Interviewer: The target is a KTSC domain-containing protein from Comamonadaceae: MQTKTFTSGRIRRADFDAGNGFLQLQWDNGQRKAYTAVPAEVFRRLCAAPNPTTFWEDRIAEEYAHARPVDLAGTAPAPSAKPSLADLFKAADEP

The starting antibody Fv, numbered sequentially along each chain, is: VH: EVQLQQSGPELVKPGASVKISCKASGYTFTKYRMNWVKQSHGKNLEWIGLINPSTGKTRYNQKFKGKATLTVDKSSRTAYMELLSLTSEDSAVYYCARFATAAQKKGVWGAGTTVTVSS VL: DIQMTQTTSSLSASLGDRVTISCRASQDIDSNLHWYQQKPDGTVNLLIFYASKLASGVPSRFSGSGSGTDYSLTISNLEQEDIATYFCQQRFSRPYTFGGGTKLEIK

Structure prediction before any mutation:
Amino acid sequence: MQTKTFTSGRIRRADFDAGNGFLQLQWDNGQRKAYTAVPAEVFRRLCAAPNPTTFWEDRIAEEYAHARPVDLAGTAPAPSAKPSLADLFKAADEP
Amino acid sequence: EVQLQQSGPELVKPGASVKISCKASGYTFTKYRMNWVKQSHGKNLEWIGLINPSTGKTRYNQKFKGKATLTVDKSSRTAYMELLSLTSEDSAVYYCARFATAAQKKGVWGAGTTVTVSS
Amino acid sequence: DIQMTQTTSSLSASLGDRVTISCRASQDIDSNLHWYQQKPDGTVNLLIFYASKLASGVPSRFSGSGSGTDYSLTISNLEQEDIATYFCQQRFSRPYTFGGGTKLEIK
């Protein structure tokens, strides 16, 4: 599992498993979204993007199937971290 | 069957506005962005913008900011585009489209709405 | 903005021929390149997405290739129904942009 932290913008952390293409993102409000079958190249470009939130909106949010977020070692506790069932069916543009 | 049904042709005068519709069926309307595309002179295609039907959030091609306004009505599964202050340059066919992605491999376009601006 | 160039604006070919339509991006678009067919009646169909992936319901005589800045659509064994204009589109960066189109006619 590879981890990138971001110091500005809305997305604060990305965690990626190159073995299965699992990508998890954490927002400044503590929300998490996870995706499956994400190519490693897409993760690298997210990490290098000048604006990771815009990159996510353009290349990730609608592109890859959602996965259930997992609790990760070193993840700061998110306020109201449990997603509701409705949160799991939100459109790709919303954290 | 996924379908996008667009409203019929519009003949309008310069300076007026027009609002065209795109009704979606056969898929979960709120899961996918709706895009709008202009075709001028039966040839040139230009992306106008997109809307997220779940949130109403929009992204516009800078060229069309102030010209086009994108909205949705979730209850009727209908996307709208309003064109303001029409000129002859706005005469075109306008398409709504759901683009294909790795997660959704079926791209679908509406049949187009012809807008004719005449003095 | 990323410019998409289709240098050939029209082609004439015979039934059964194999044709290749080219599309060039002004910068690397990482295979985020999509091909559309517009029939004479205005109907637009997706043929190929992400440079090489065949869209649902599209005959296998259509194929796409390329990477970086240079992409191609190949139509094998041309049929009468392939009379159309073919457009490439990039969705690597907003605004999304299209090539100028290549009109295919059967002689």
């Amino acid at each position: 599992m590879q981890t990138k932290t971001f110091t500005s913008g809305r997305i604060r952390r990305a965690d990626f498993d190159a073995g299965n293409g699992f990508l998890q993102l954490q927002w400044d409000n503590g929300q998490r979204k996870a995706y499956t079958a994400v190519p490693a190249e897409v993760f690298r470009r997210l990490c290098a993007a000048p604006n990771p939130t815009t990159f996510w909106e353009d290349r990730i949010a609608e592109e890859y199937a959602h996965a259930r977020p997992v609790d990760l070692a070193g993840t700061a506790p998110a306020p109201s971290a449990k997603p509701s069932l409705a949160d799991l069916f939100k459109a790709a543009d919303e954290p | 069957e996924v379908q996008l049904q667009q409203s019929g042709p519009e003949l309008v005068k310069p300076g007026a506005s027009v609002k065209i519709s795109c009704k979606a069926s056969g898929y979960t309307f709120t899961k996918y962005r709706m895009n709008w595309v202009k075709q001028s002179h039966g040839k040139n295609l230009e992306w106008i913008g997109l809307i997220n039907p779940s949130t109403g959030k929009t992204r516009y091609n800078q060229k069309f900011k102030g010209k086009a306004t994108l909205t949705v009505d979730k209850s009727s599964r209908t996307a709208y585009m309003e064109l303001l202050s029409l000129t002859s340059e706005d005469s075109a066919v306008y398409y709504c489209a759901r683009f294909a992605t790795a997660a959704q491999k079926k791209g679908v376009w509406g049949a187009g709405t012809t807008v004719t601006v005449s003095s | 903005d990323i410019q998409m160039t289709q240098t050939t604006s029209s082609l004439s070919a015979s039934l059964g021929d194999r044709v290749t339509i080219s599309c060039r991006a002004s910068q690397d678009i990482d295979s985020n390149l999509h091909w559309y067919q517009q029939k004479p009646d205005g109907t637009v169909n997706l043929l190929i997405f992400y440079a090489s992936k065949l869209a649902s319901g599209v005959p296998s005589r259509f194929s796409g290739s390329g990477s970086g800045t240079d992409y191609s659509l190949t139509i094998s064994n041309l049929e009468q129904e392939d009379i159309a204009t073919y457009f490439c589109q990039q969705r690597f960066s907003r605004p999304y942009t299209f090539g100028g189109g290549t009109k295919l006619e059967i002689k």

Designer: All structures and binding outcomes here come from computational prediction, not measurement.

Interviewer: What happens with VH Ala102 to Met and VL Arg91 to Glu?

Designer: Neither original residue has dependable contacts, since the starting complex is uncertain. The mutant ranks higher and becomes the current lead. VH Met102 rests against target Glu41 and Val42, while VL Glu91 lies along target Arg59, forming a salt bridge and a backbone hydrogen bond. Added hydrophobic contact and complementary charge may both help.

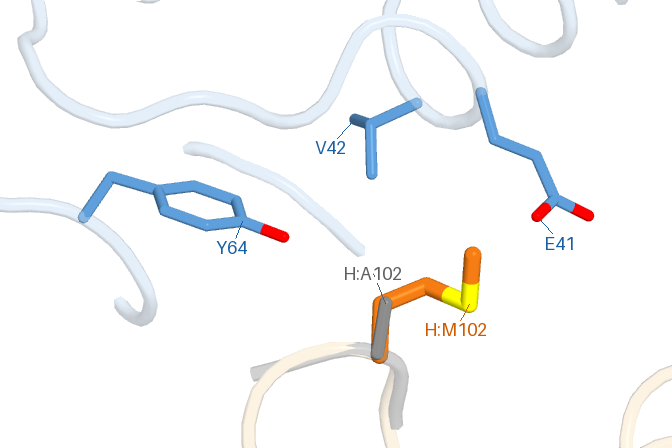
VH Ala102 to Met near target Glu41, Val42 and Tyr64, with the old side chain gray, the new orange and the target blue. These views use one predicted model apiece and draw its polar contacts as dashes; the text goes by what most predictions agree on, which may be fewer bonds.

Interviewer: And VH Asn52 to Glu with VL Phe92 to Met?

Designer: VH Asn52 hydrogen-bonds to target Glu62, and VL Phe92 contacts target Pro50. This pair ranks lower, with no reliable placement. Repulsion between the glutamates is plausible, though neither mutation is isolated.

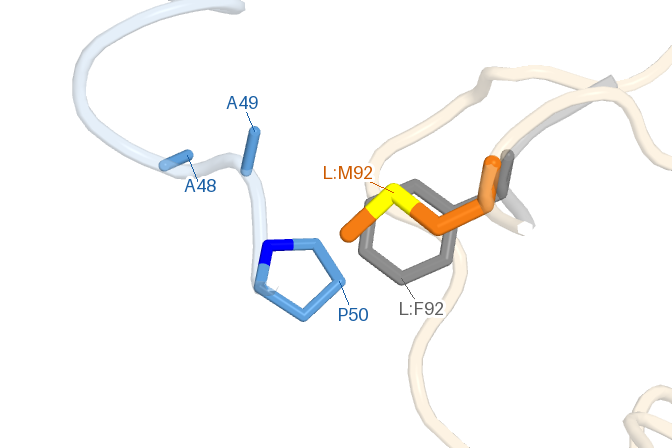
VL Phe92 to Met near target Ala48, Ala49 and Pro50.

Interviewer: What about VL Tyr50 to Gln?

Designer: The tyrosine leans on target Arg45 and hydrogen-bonds to Arg59. By the model, binding becomes less likely. The pose turns uncertain, perhaps because polar glutamine poorly replaces the ring's nonpolar surface.

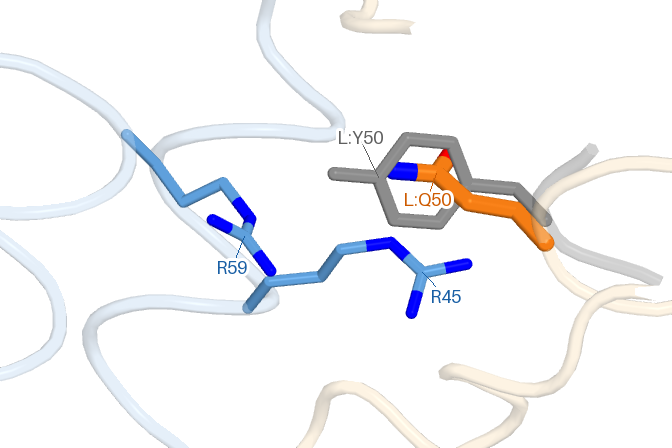
VL Tyr50 to Gln beside target Arg45 and Arg59.

Interviewer: VH Thr101 to Lys?

Designer: The threonine touches and hydrogen-bonds to target Glu63. The ranking hardly moves, so the current lead stays. Lysine still touches Glu63 and forms a salt bridge with target Glu62, while VH Ala103 gains a backbone hydrogen bond to Glu63. These gains may merely offset threonine's lost bond.

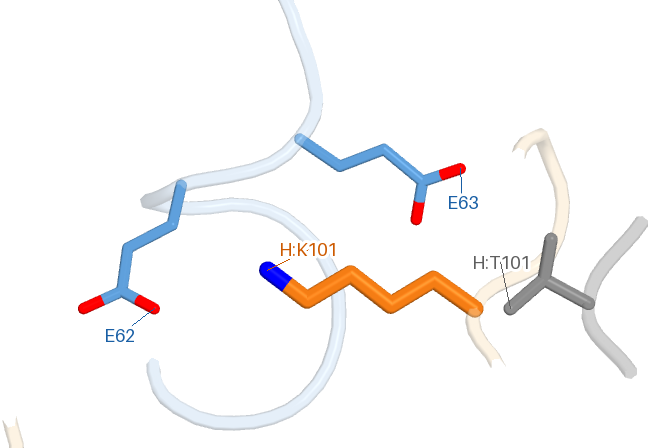
VH Thr101 to Lys beside target Glu62 and Glu63.

Interviewer: How about VH Met102 to Lys with VL Asp30 to Ile?

Designer: VH Met102 covers target Glu41 and Val42. VL Asp30 makes a salt bridge with target Arg44 and a backbone hydrogen bond with Arg45. The mutant ranks far lower and cannot be placed reliably. Losing the bridge and putting charge beside valine could each hurt.

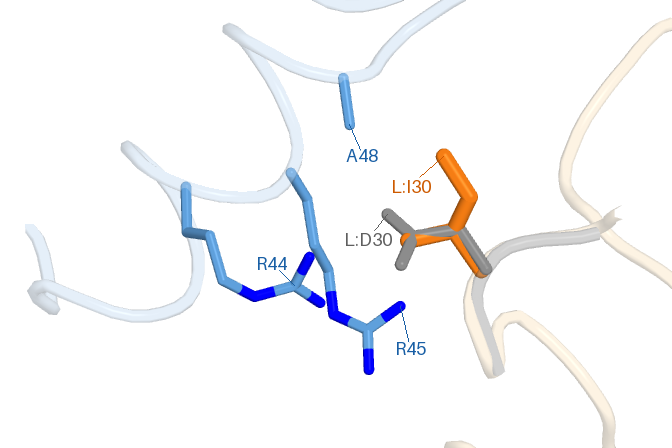
VL Asp30 to Ile, overlaid on the earlier pose near target Arg44, Arg45 and Ala48.

Interviewer: Suppose VL Asp30 goes to Gln and VL Tyr50 to Ala?

Designer: Both originals contact target Arg45, with the aspartate also reaching Arg44 and the tyrosine Arg59. Predicted binding is far less likely. No clear pose emerges, possibly because glutamine lacks the charge and alanine the bulk these arginines favor.

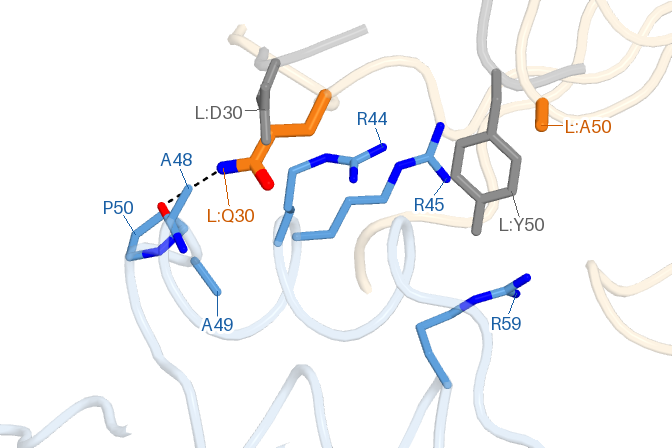
VL Asp30 to Gln and Tyr50 to Ala near target Arg44, Arg45, Ala48, Ala49, Pro50 and Arg59.

Interviewer: What of VH Arg59 to Gly with VL Glu91 to Lys?

Designer: VH Arg59 forms a salt bridge with target Glu57, as VL Glu91 does with target Arg59. The mutant ranks about level and is not kept. It docks differently, with the glycine making no consistent contact and the lysine grazing target Asp58 and Glu63. The contacts do not explain the tie.

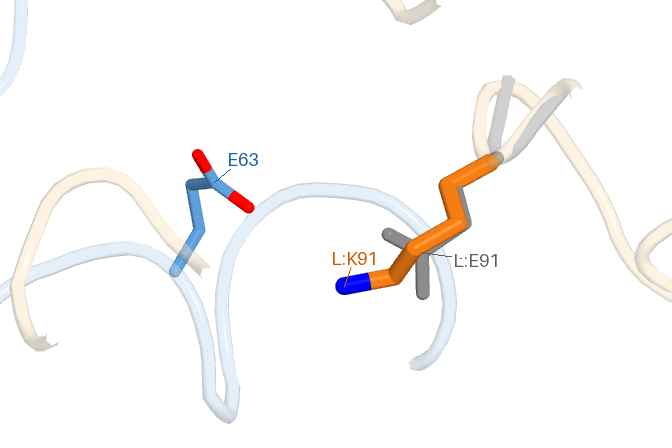
VL Glu91 to Lys near target Glu63, with the old binder overlaid on the new pose.

Interviewer: And VH Met102 to His with VL Asp30 to Tyr?

Designer: These are again the contacts with target Glu41 and Val42, and with Arg44 and Arg45. The ranking falls steeply, and the docking is unresolved. Histidine may suit valine less than methionine does, and tyrosine cannot form the salt bridge.

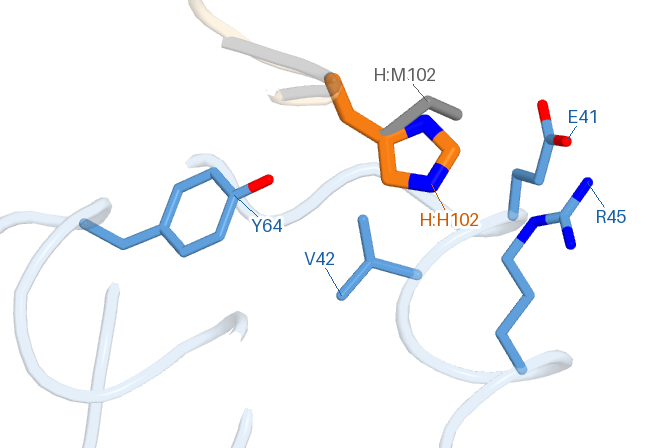
VH Met102 to His, overlaid on the earlier pose near target Glu41, Val42, Arg45 and Tyr64.

Interviewer: What if VL Asp30 to Tyr comes with VH Tyr32 to His?

Designer: VH Tyr32 only brushes target Glu63, while the aspartate holds target Arg44. This mutant ranks far lower, without a dependable pose. I suspect the lost bridge, since the tyrosine had little contact to lose.

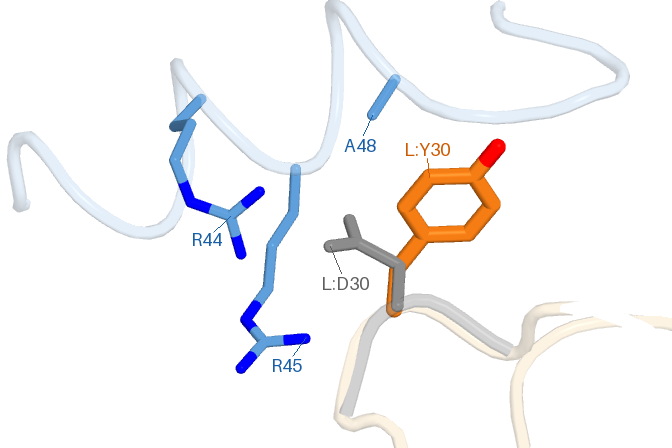
VL Asp30 to Tyr, overlaid on the earlier pose near target Arg44, Arg45 and Ala48.

Interviewer: VL Lys53 to Ala?

Designer: The lysine forms a salt bridge with target Glu41. Alanine ranks lower and leaves the placement doubtful. As the only mutation, it suggests this charge pair helps anchor the antibody.

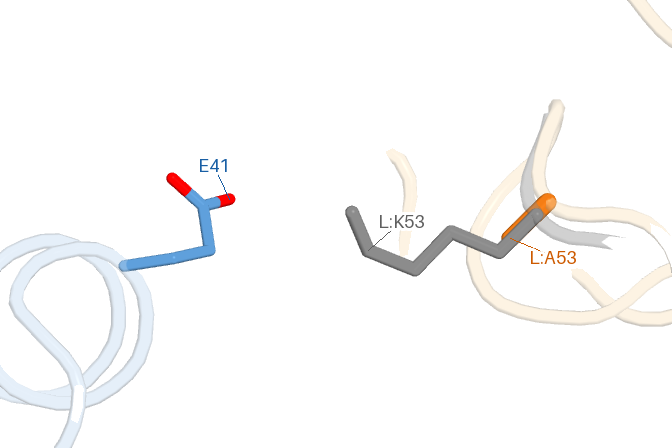
VL Lys53 to Ala beside target Glu41.

Interviewer: How does VH Ala103 to Met fare with VL Asp30 to Tyr?

Designer: The alanine lightly touches target Glu63 and Tyr64, and the aspartate pairs with target Arg44. The model finds binding much less likely and settles on no pose. Every mutant replacing VL Asp30 has dropped sharply, which implicates it, although it never changes alone.

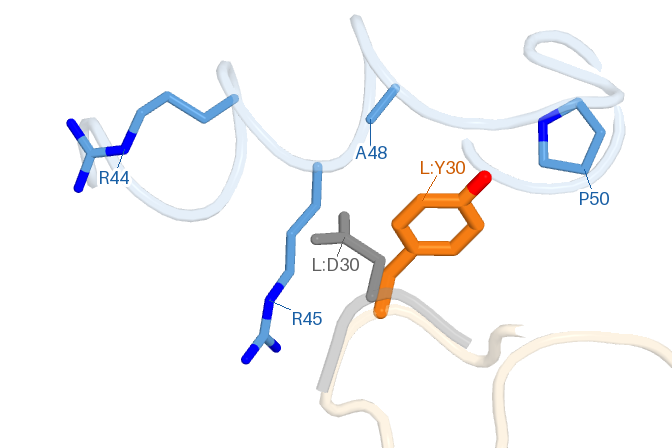
VL Asp30 to Tyr near target Arg44, Arg45, Ala48 and Pro50.

Interviewer: And VH Ala103 to Arg with VL Phe92 to Met?

Designer: The alanine skims target Glu63 and Tyr64, and the phenylalanine meets target Pro50. Ranking higher, this mutant becomes the current lead. VH Arg103 lies against Glu63, making a salt bridge and hydrogen-bonding to its backbone, while VL Met92 keeps the Pro50 contact. The pose shifts, breaking the bridges from VH Arg33 to target Asp58 and VH Lys57 to target Glu57. Arginine's fit to this acidic loop may outweigh those losses, though methionine could contribute.

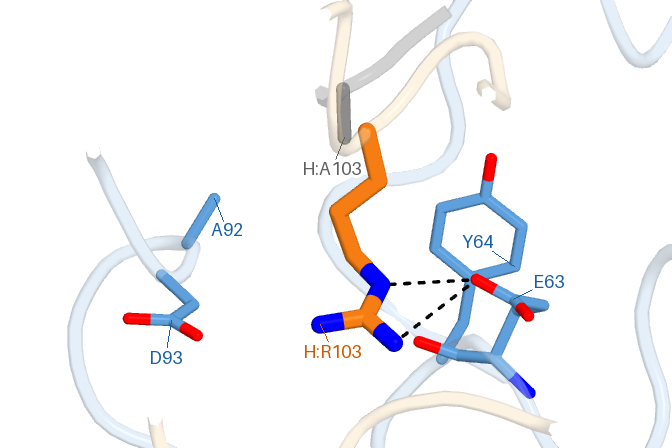
VH Ala103 to Arg near target Glu63, Tyr64, Ala92 and Asp93, with the old binder overlaid on the new pose.

Interviewer: What about reverting VH Met102 to Ala and VL Glu91 to Arg?

Designer: The methionine sits on target Glu41 and Val42, and the glutamate pairs with target Arg59. The reversion ranks far lower and has no trustworthy pose. At least one of those contacts apparently still matters.

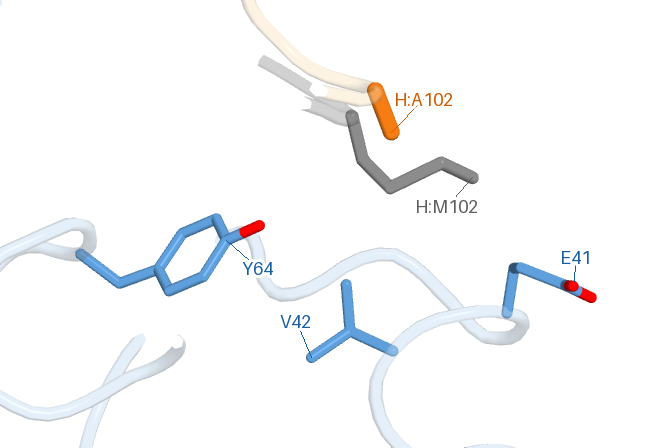
VH Met102 to Ala, overlaid on the earlier pose near target Glu41, Val42 and Tyr64.

Interviewer: VH Thr101 to Val with VH Arg103 to Lys?

Designer: The threonine now only grazes target Glu63, which the arginine grips. The mutant ranks much lower. Valine contacts Glu63, but lysine rests on target Tyr64 without arginine's bonds. VH Arg33 regains target Asp58 and VH Met102 reaches target Pro39, seemingly too little compensation. Positive charge alone may not replace arginine's hydrogen-bonding geometry, though valine could share the blame.

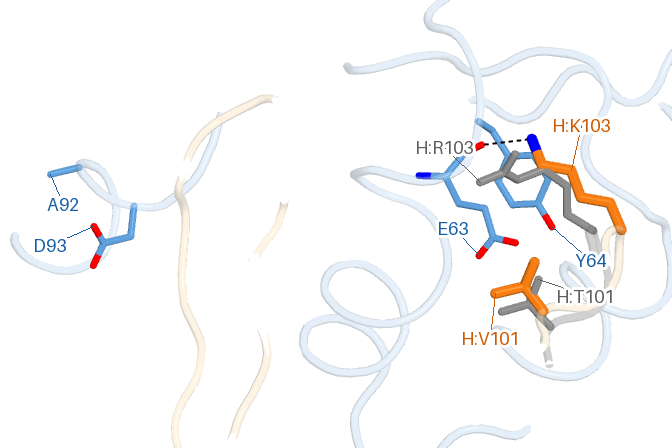
VH Arg103 to Lys and Thr101 to Val near target Glu63, Tyr64, Ala92 and Asp93.

Interviewer: And VH Arg33 to Tyr with VH Arg59 to Val?

Designer: VH Arg33 forms a salt bridge with target Glu62 and hydrogen-bonds to the backbone of Glu57 and Asp58. VH Arg59 pairs with target Glu57. Binding is far less likely by the model, and the placement is unclear. Neutral replacements probably leave this acidic patch short of partners.

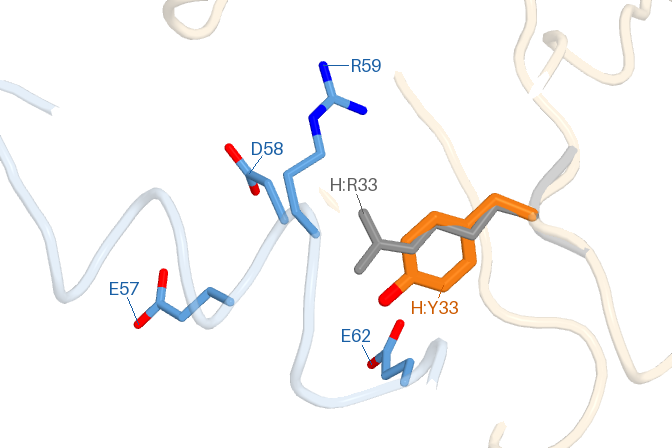
VH Arg33 to Tyr, overlaid on the earlier pose near target Glu57, Asp58, Arg59 and Glu62.

Interviewer: What happens with VL Asn32 to Gly and VL Ser93 to Asp?

Designer: The asparagine hydrogen-bonds to target Arg45, while the serine has no lasting contact. This mutant ranks far higher and becomes the current lead. Glycine just brushes Arg45, and aspartate meets target Pro50 and Asn51, hydrogen-bonding to the latter. VH Arg33 and Lys57 recover their bridges, and VL Asp30 settles against target Arg44. Meanwhile VH Met102 leaves target Val42, and VL Met92 leaves Pro50. The new bond and the room glycine frees may together improve the fit.

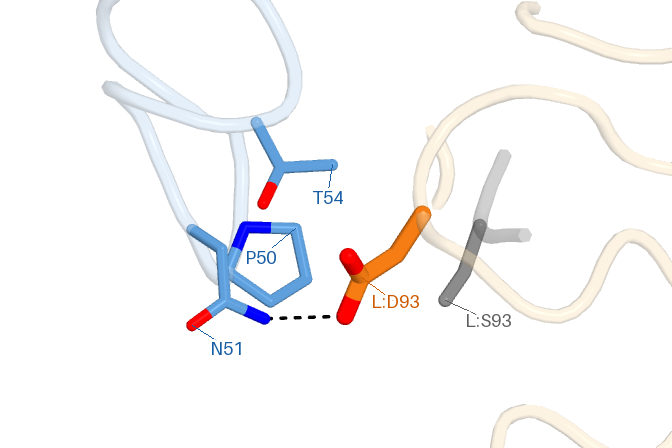
VL Ser93 to Asp near target Pro50, Asn51 and Thr54.

Interviewer: And VL Tyr50 to Leu?

Designer: By now the tyrosine contacts only target Arg45. Leucine ranks higher and is kept. It preserves that contact, while VL Met92 gains target Ala48, VL Tyr96 gains target Asp58, and VH Lys57 loses target Glu57. Leucine probably offers arginine's hydrocarbon stem a nonpolar surface that glutamine and alanine could not match, though they appeared in earlier backgrounds.

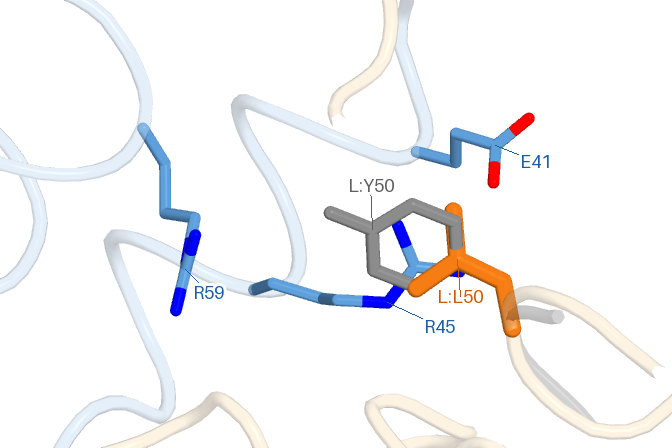
VL Tyr50 to Leu near target Glu41, Arg45 and Arg59.

Interviewer: Which design comes out best overall?

Designer: That last one, which ranks far above the start and has a confidently predicted interface. It carries the new VH Met102 and Arg103, and VL Gly32, Leu50, Glu91, Met92 and Asp93.

Its sequence is: VH: EVQLQQSGPELVKPGASVKISCKASGYTFTKYRMNWVKQSHGKNLEWIGLINPSTGKTRYNQKFKGKATLTVDKSSRTAYMELLSLTSEDSAVYYCARFATMRQKKGVWGAGTTVTVSS VL: DIQMTQTTSSLSASLGDRVTISCRASQDIDSGLHWYQQKPDGTVNLLIFLASKLASGVPSRFSGSGSGTDYSLTISNLEQEDIATYFCQQEMDRPYTFGGGTKLEIK

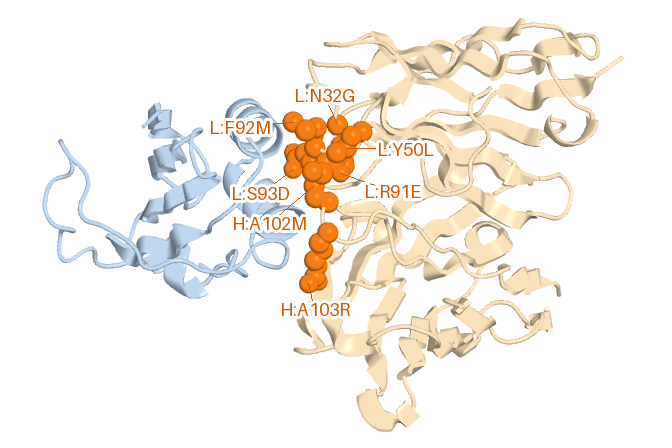
The final complex, with the target pale blue, the binder pale orange and the changed side chains as orange spheres.

Interviewer: What does this target want from a binder?

Designer: The predictions favor matching its charged patches. Target Glu57, Asp58, Glu62 and Glu63 are met by arginines at VH 33, 59 and 103 and VL 94, supported by hydrogen bonds from VH Asn52, VH Thr101 and VL Tyr96. Target Glu41 takes VL Lys53, while target Arg44 and Arg59 take acids at VL 30 and 91.

They also favor nonpolar side chains, with VH Met102 on target Val42, VL Leu50 on target Arg45, and VL Met92 against target Arg45, Ala48, Ala49 and Phe55. Glycine at VL 32 works well together with aspartate at VL 93, beside target Pro50 and Asn51.

They argue against neutralizing VL Asp30 or Lys53 and against glutamine at VL 50. Paired mutations also caution against an acid at VH 52, polar or tiny residues at VH 102, lysine at VH 103, and removing VH Arg33 and Arg59 together.